Reshaping a minibinder against chorismate mutase

The binder in this post covers a short loop and an adjoining stretch of helix on chorismate mutase from Paracoccaceae, an enzyme of aromatic amino acid biosynthesis. The surface mixes several kinds of chemistry: backbone groups in the loop, glutamates and arginines along the helix, and a methionine and a leucine side by side among the charges.

The target sequence, which may be one domain of the protein: MRTNEIHDMTTLRSQIDALDEQLIALLAQRSRLIDRAAEIKARENLPARIESRVEEVAMLARSRAREAGLDPDLAEALWRRMMEHFIAQEESQLGRP

The starting binder, 82 residues in three helices: SYSPEEQLQRALEMYSEDELKRFIRRAKRALQELEEELERAERRGGREGERRARELRYNIREMIKFLKALIEQYMRVRRENQ

Structure prediction before any mutation:
Amino acid sequence: MRTNEIHDMTTLRSQIDALDEQLIALLAQRSRLIDRAAEIKARENLPARIESRVEEVAMLARSRAREAGLDPDLAEALWRRMMEHFIAQEESQLGRP
Amino acid sequence: SYSPEEQLQRALEMYSEDELKRFIRRAKRALQELEEELERAERRGGREGERRARELRYNIREMIKFLKALIEQYMRVRRENQ
């Protein structure tokens, strides 16, 4: 259903809820890939935080958001929050300060 | 789908001269902070200091590569705008 065909809040909320389920599933899939990346970093003795990669991911998030019509500032904020979450998790697991 | 290198290049080409300049300033600040941390780790010494220094040296090398890519694109855009 196209957005211009939505005329009531019940239908609108149902569409948003369905989309949110898909977003969560994709984020869960992304999380599993990040867990795999952490295993590879440990095997190769690489640090959890790689600053150039943090900046690259932020830049990619911004450009992808621009192409899709999403606010690039929002996308960068979301991706930085996710990166901080997983980097903190990786650093805790390695026992490093 | 594009390779990781092609995806980065496509993203860089979408940015204006001013945006690239801003990204360069951010990367330079991060590099300076990494270099300061490296000096502290080297002064500390020992097993822990050397472990931290190795991690920082890797980080610095990767940041320099990223900064070079930013500067190259910035110079291309600047020439096109002249």
């Amino acid at each position: 259903m196209r957005t211009n065909e939505i005329h009531d809040m019940t239908t609108l909320r149902s569409q948003i809820d369905a989309l949110d389920e898909q977003l969560i599933a994709l984020l869960a899939q992304r999380s599993r890939l990040i867990d795999r990346a952490a295993e590879i970093k440990a095997r190769e003795n690489l640090p959890a935080r790689i600053e150039s990669r943090v900046e690259e991911v932020a830049m990619l998030a911004r450009s992808r958001a621009r192409e899709a019509g999403l606010d690039p500032d929002l996308a960068e904020a979301l991706w930085r929050r996710m990166m901080e979450h997983f980097i903190a998790q990786e650093e805790s697991q390695l026992g490093r300060p | 789908s594009y390779s990781p290198e092609e995806q980065l290049q496509r993203a860089l080409e979408m940015y204006s001269e001013d945006e690239l300049k801003r990204f360069i300033r951010r990367a330079k600040r991060a590099l300076q902070e990494l270099e300061e941390e490296l000096e502290r780790a080297e002064r500390r010494g020992g097993r822990e200091g050397e472990r931290r220094a190795r991690e920082l040296r890797y980080n610095i090398r990767e940041m320099i590569k990223f900064l070079k890519a930013l500067i190259e694109q910035y110079m291309r855009v600047r020439r096109e705008n002249q």

Every structure and binding effect described here is a computational prediction, and none comes from a laboratory measurement. A script chooses the substitutions, and each design is compared with the parent sequence, meaning the best one found up to that point. Substitutions always refer to the binder.

Against the starting sequence, S16T+F23Y is predicted to make a better binder. Binder position 16 lies in the loop after the first helix and has no steady contact with the target as either serine or threonine. Position 23, in the second helix, rests against the target's M59 as both phenylalanine and tyrosine, so the ring stays in play and acquires a hydroxyl. Nearby, the binder's Y15 loses a hydrogen bond to the backbone of the target's S63. These contacts don't explain the gain, and neither substitution can claim it alone. Both go into the parent sequence.

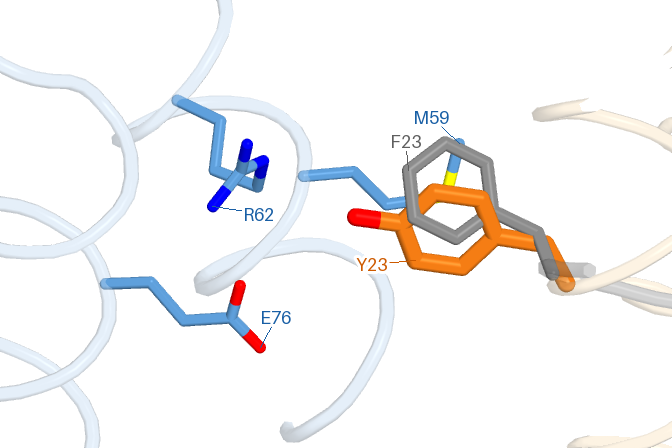
F23Y beside the target's M59, R62 and E76, with the old side chain in gray, the new one in orange and target residues in blue. In every panel, a dashed line is a polar contact in that particular model; a bond that most other predictions lack is treated as absent in the text.

The predicted affinity conferred by E33R exceeds that of the parent sequence. Neither side chain at this second-helix position makes steady contact with the target. Elsewhere, the binder's E55 forms a salt bridge with the target's R96, while the binder's R51 comes close to that same positive charge. The covered surface carries several glutamates, so trading a negative charge for a positive one may help at a distance, though that is only an inference. E33R is carried forward.

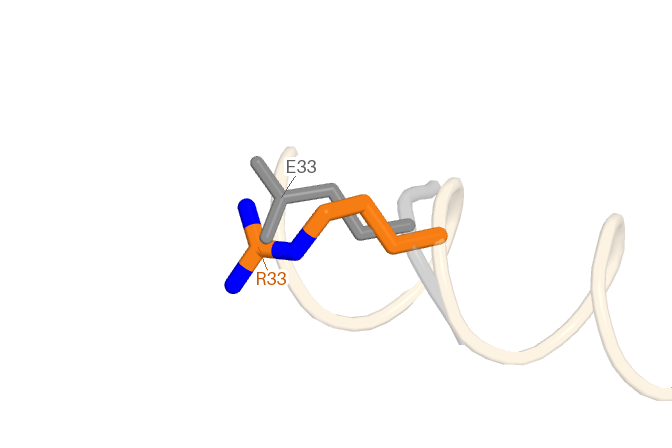
E33R, with no target residue close enough to be drawn.

With P4Y, modelled binding deteriorates versus the parent sequence. The proline, near the start of the binder's first helix, only grazes the target's E56. Tyrosine lies against the target's R53, E56 and L60 and hydrogen bonds to R53 and E56. The rest of the interface shifts, however: the binder's L8 and E19 find new partners, while its A11 leaves the target's L60, its Y23 leaves M59, and the salt bridge to R96 goes. The larger ring may earn its own contacts by unseating others. Proline stays.

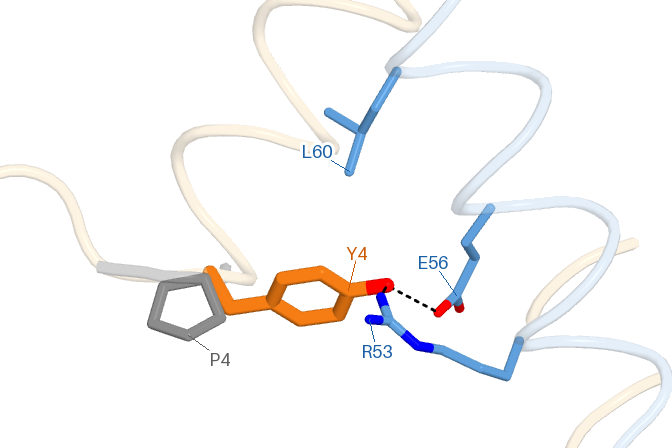
P4Y with the target's R53, E56 and L60.

In silico, the Y15W variant's affinity falls far below that of the parent sequence. From the binder's loop, Y15 touches the target's M59 and hydrogen bonds to its backbone. Tryptophan still touches M59, but bonds to the target's S63 instead. Around it, the binder's R10 loses a salt bridge to the target's E67, its M14 loses a backbone hydrogen bond to R66, and its A11 comes off L60. Tryptophan is wider than tyrosine and holds its hydrogen bond donor in a different place, which plausibly disturbs this whole end of the interface. The parent keeps Y15.

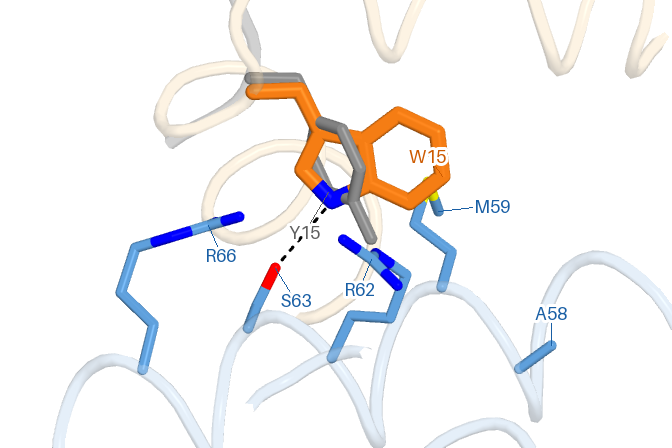
Y15W among the target's A58, M59, R62, S63 and R66.

A11L+N59F is predicted to leave a far poorer binder than the parent sequence. In the parent, the binder's small A11 sits against the target's L60, and its N59, in the third helix, hydrogen bonds to the backbone of the target's R49 and E51. The variant cannot be placed on the target with any confidence, so there are no new contacts to read. Leucine could crowd a close fit, and phenylalanine cannot replace the amide's hydrogen bonds, but this design does not separate the two effects. Neither substitution is kept.

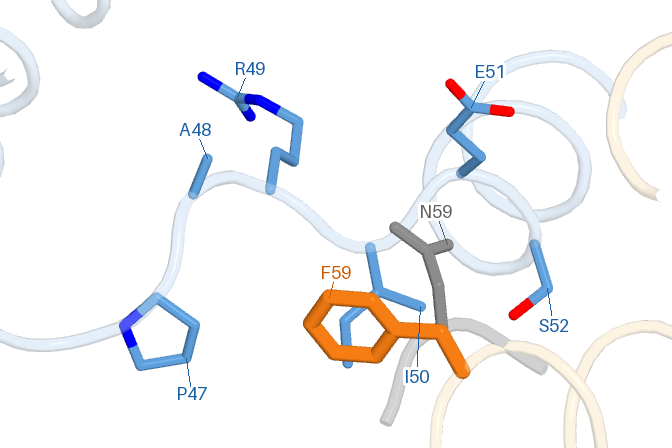
N59F, from the A11L+N59F design, with target residues P47 through S52.

The computed affinity of Y15I+M63Y trails that of the parent sequence. Isoleucine at binder position 15 still touches the target's M59 but has no hydroxyl to bond to its backbone, and the neighboring M14 comes away from the target's S63. In the third helix, tyrosine at 63 keeps the methionine's contacts with the target's E51 and S52 and extends to E55. The blame cannot be divided, although both replacements for Y15 give up the same backbone hydrogen bond, which suggests that it matters. The parent is unchanged.

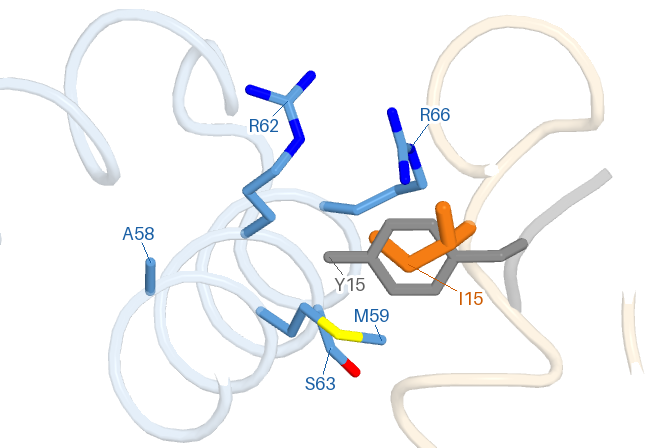
Y15I, from the Y15I+M63Y design, among the target's A58, M59, R62, S63 and R66.

With L8F, predicted binding improves over the parent sequence. Leucine at this first-helix position leans on the target's E56, whereas phenylalanine spreads across E56, M59 and L60. A broad, nonpolar ring suits the methionine and leucine, and covering them is the likely source of the gain. It comes even though the binder's R10 loses its salt bridge to the target's E67 and its L12 eases away from M59. F8 joins the parent sequence.

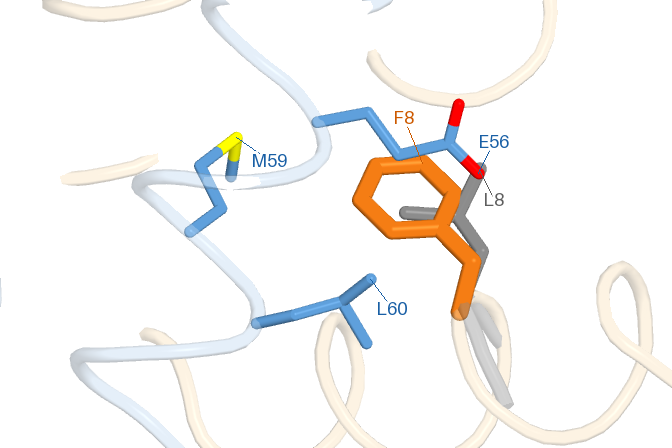
L8F with the target's E56, M59 and L60.

In silico, the affinity of E19D+N59Q is about on par with the parent sequence. The shorter aspartate at binder position 19, in the second helix, gives up the glutamate's salt bridge to the target's R66. Glutamine at 59 keeps the asparagine's contact with the target's I50 and its hydrogen bond to the backbone of E51, but not the bond to R49. The binder's L34 also slips off E51. Unless the substitutions offset each other, the salt bridge looks dispensable and a longer amide looks tolerable at 59. Neither is adopted.

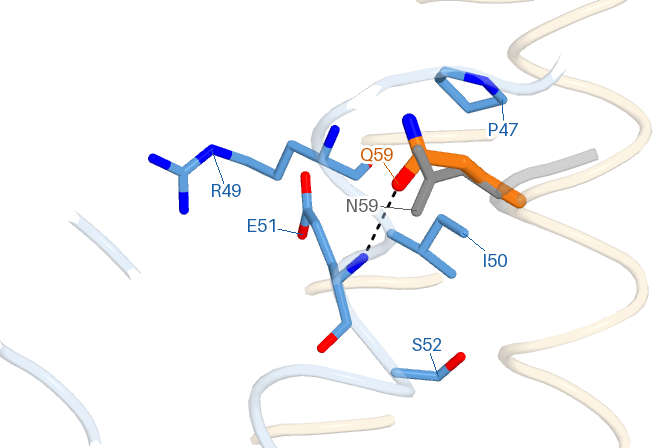
N59Q, from the E19D+N59Q design, with the target's P47, R49, I50, E51 and S52.

Against the parent sequence, L70M is predicted to give a poorer binder. Both side chains reach from the binder's third helix to the target's M59. The variant even adds a hydrogen bond from the binder's Y23 to the target's R62 and a salt bridge from its R26 to E76, so the contacts don't account for the loss. Perhaps branched leucine makes a firmer partner for M59 than a flexible methionine does. L70 remains.

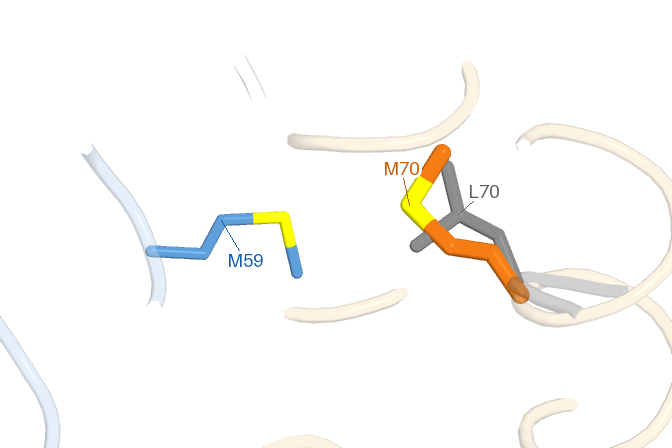
L70M next to the target's M59.

The affinity predicted for N59H trails the parent sequence by a wide margin. Histidine touches the target's P47, but loses the asparagine's contact with I50 and its hydrogen bonds to the backbone of R49 and E51. The binder's L34 also leaves E51, and the salt bridge to the target's R96 breaks. Histidine can form hydrogen bonds, so polarity alone does not seem to be enough here. Its rigid ring probably cannot meet the backbone at the angles an amide can. The substitution is dropped.

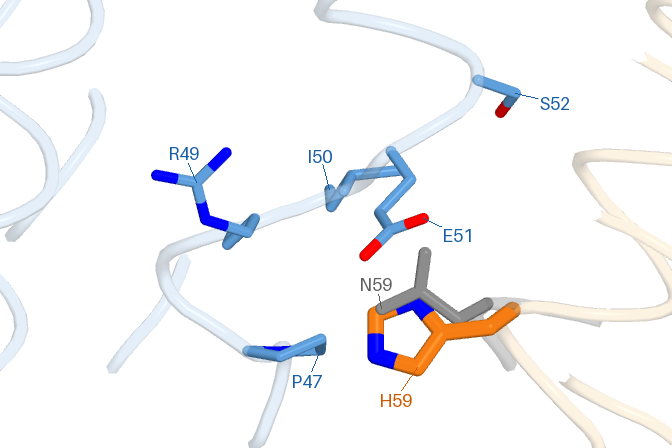
N59H with the target's P47, R49, I50, E51 and S52.

With N59F on its own, modelled binding deteriorates sharply versus the parent sequence. The ring lies against the target's P47 and I50 but offers nothing to the backbone of R49 and E51. The binder's R33 gains a salt bridge to E51, while farther away its F8 loses the target's L60 and its M14 loses the backbone bond to R66. Histidine and phenylalanine both abandon the hydrogen bonds at position 59 and fare badly, whereas glutamine keeps hold of E51 and is tolerated. N59F could therefore explain the earlier A11L+N59F result, leaving the effect of A11L unknown. Asparagine stays.

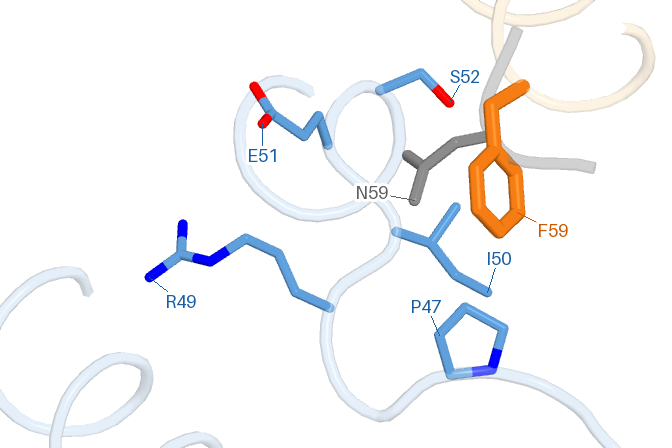
N59F with the target's P47, R49, I50, E51 and S52.

In silico, L34N+R51W has about the same affinity as the parent sequence. In the binder's second helix, asparagine at 34 replaces the leucine's nonpolar contact with the target's E51 by a hydrogen bond to it. In the third helix, tryptophan at 51 removes an arginine that lay against the target's like-charged R96, and it only brushes N45. Both changes look chemically reasonable, but they may be minor or may cancel. The parent keeps L34 and R51.

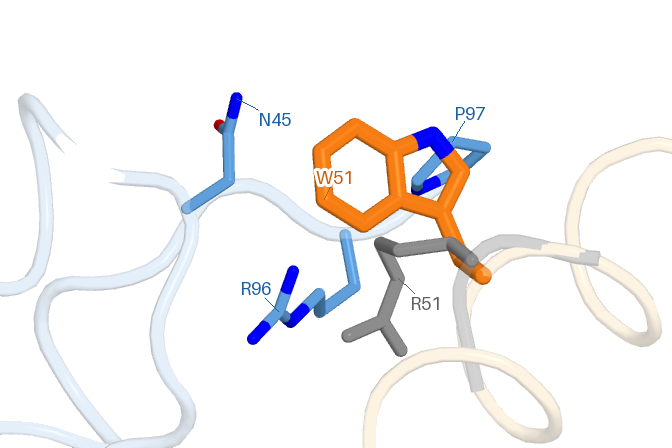
R51W, from the L34N+R51W design, with the target's N45, R96 and P97.

L12M+Y23I is predicted to leave binding essentially where the parent sequence has it. Binder position 12, in the first helix, just skims the target's M59 as either leucine or methionine. Isoleucine at 23 maintains the tyrosine's contact with M59, while the binder's F8 loses touch with the target's L60. This suggests that position 23 can do its job with nonpolar bulk that need not be aromatic, at least alongside M12. The pair is not carried forward.

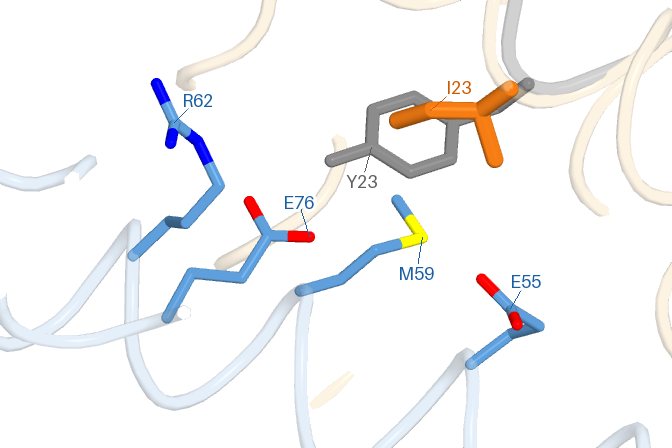
Y23I, from the L12M+Y23I design, with the target's E55, M59, R62 and E76.

The computed affinity conferred by E48D roughly equals that of the parent sequence. Binder position 48 is in the third helix, and neither acid makes steady contact with the target. The binder's R51 and E55 both part from the target's R96, removing a repulsion and a salt bridge together, with no evident net effect. E48 is retained.

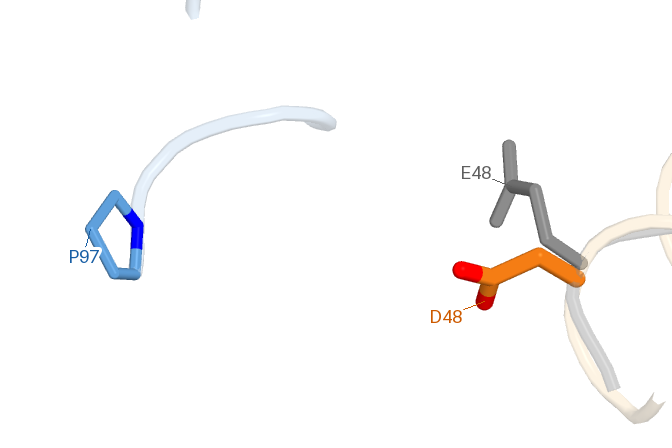
E48D near the target's P97.

With E48Y, predicted binding holds steady versus the parent sequence. The tyrosine finds no lasting partner on the target, just as the glutamate has none. Since a shorter acid and a large neutral ring give the same result, position 48 appears to have little say in binding. The parent again stays as it is.

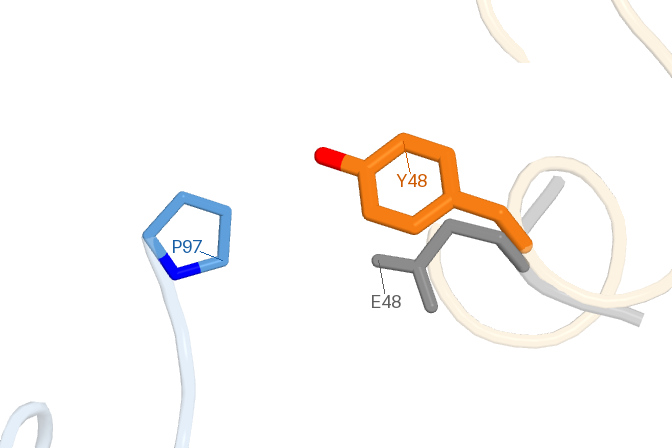
E48Y near the target's P97.

In silico, the E80H variant's affinity is level with that of the parent sequence. This position is near the binder's C terminus and has no steady target contact before or after. Removing a negative charge here brings no apparent benefit, so the gain from E33R probably reflects more than the binder's overall charge. E80H is set aside.

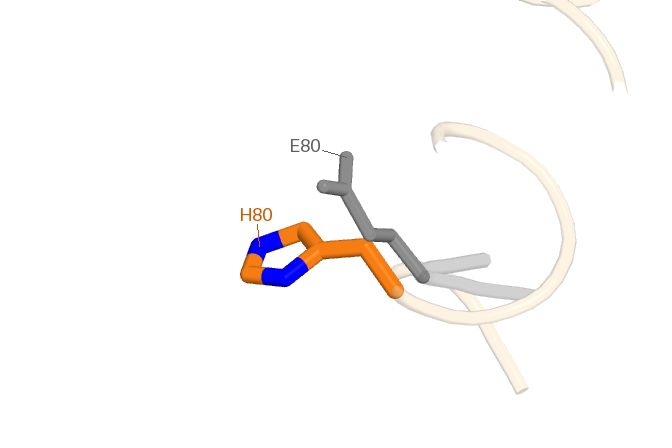
E80H, with no target residue close enough to be drawn.

Against the parent sequence, A30I is predicted to make a better binder. Alanine at this second-helix position has no steady contact with the target, while isoleucine reaches the target's E51 and E55. Glutamates are charged at their tips but have nonpolar stems, and the isoleucine probably fills an empty space against them. The binder's R51 and E55 again move away from the target's R96, further evidence that this salt bridge is optional. I30 enters the parent sequence.

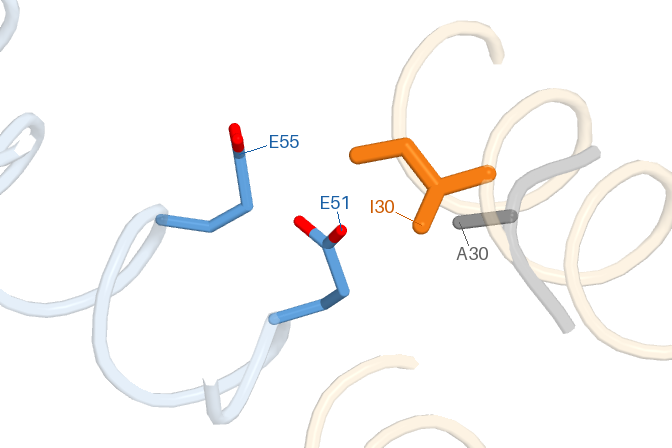
A30I with the target's E51 and E55.

The predicted affinity of L34F trails that of the parent sequence. Binder position 34 is one helical turn from the new I30, and both leucine and phenylalanine rest on the target's E51, so the contacts alone give no reason for the decline. Given that the small asparagine was tolerated in an earlier pair, the ring may simply be too bulky for this spot. Leucine stays.

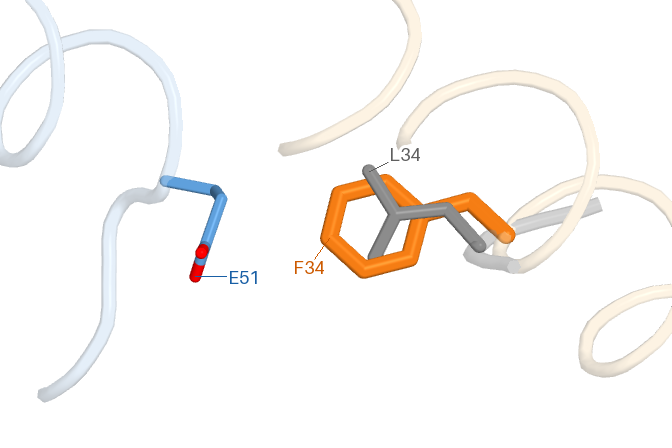
L34F next to the target's E51.

With F8R, modelled binding deteriorates versus the parent sequence. Arginine forms a salt bridge with the target's E56 and still lies along E56 and M59, but it no longer covers L60. The binder's A11 and L12 move onto M59 as its Y23 and L70 come off, and its E19 pairs with the target's R62. An exposed salt bridge seems a poor trade for the ring's nonpolar cover, which fits phenylalanine's earlier advantage over leucine. F8 is kept.

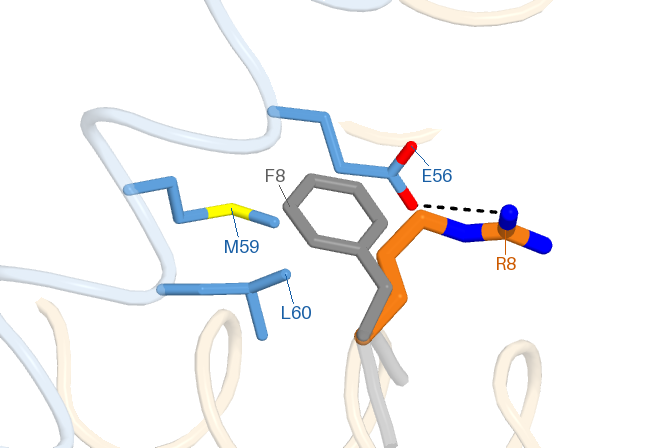
F8R with the target's E56, M59 and L60.

The best design overall is therefore L8F+S16T+F23Y+A30I+E33R. It is predicted to bind far better than the starting sequence, and its interface is modelled with confidence.

The final sequence: SYSPEEQFQRALEMYTEDELKRYIRRAKRILQRLEEELERAERRGGREGERRARELRYNIREMIKFLKALIEQYMRVRRENQ

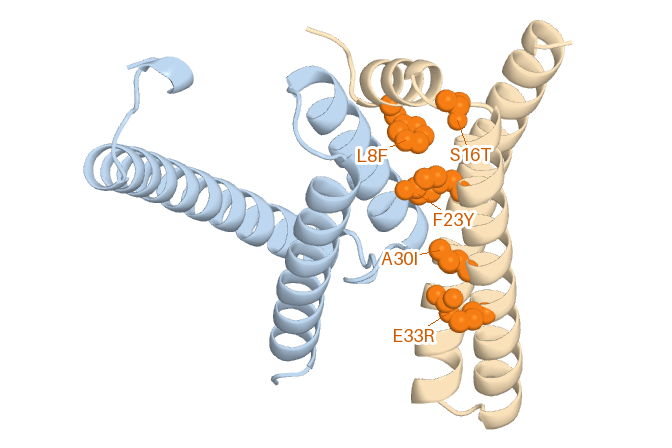
The final complex, with the target in pale blue, the binder in pale orange and the side chains that differ from the start as orange spheres.

For this target, the predictions favor a nonpolar collar around its M59, supplied by the binder's F8, Y15, Y23, F66 and L70. Position 8 does best with an aromatic ring that also covers the target's L60, and position 70 prefers leucine to methionine. Position 23 appears more flexible, although in the final model its tyrosine also hydrogen bonds to the target's E76. Beside the target's E51 and E55, the predictions favor isoleucine at binder position 30 and something no larger than leucine at 34. Arginine is preferred to glutamate at 33, for reasons that remain uncertain.

The most sensitive positions tested are those that bond to the target's backbone. The predictions favor tyrosine at binder position 15, reaching M59, and an amide at 59, with asparagine reaching both R49 and E51. The binder's Y58 against the target's L46, P47 and I50, its F66 along the helix, and its Q7 and R26 with their polar contacts also form part of the interface, but are never varied.

The predictions count against rings at binder positions 34 and 59, tryptophan at 15, tyrosine at 4, and giving up the ring at 8 for a salt bridge. The substitutions tried at 48 and 80 make little difference. On this surface, the models favor filling gaps with nonpolar side chains while leaving the hydrogen bonds from binder positions 15 and 59 in place.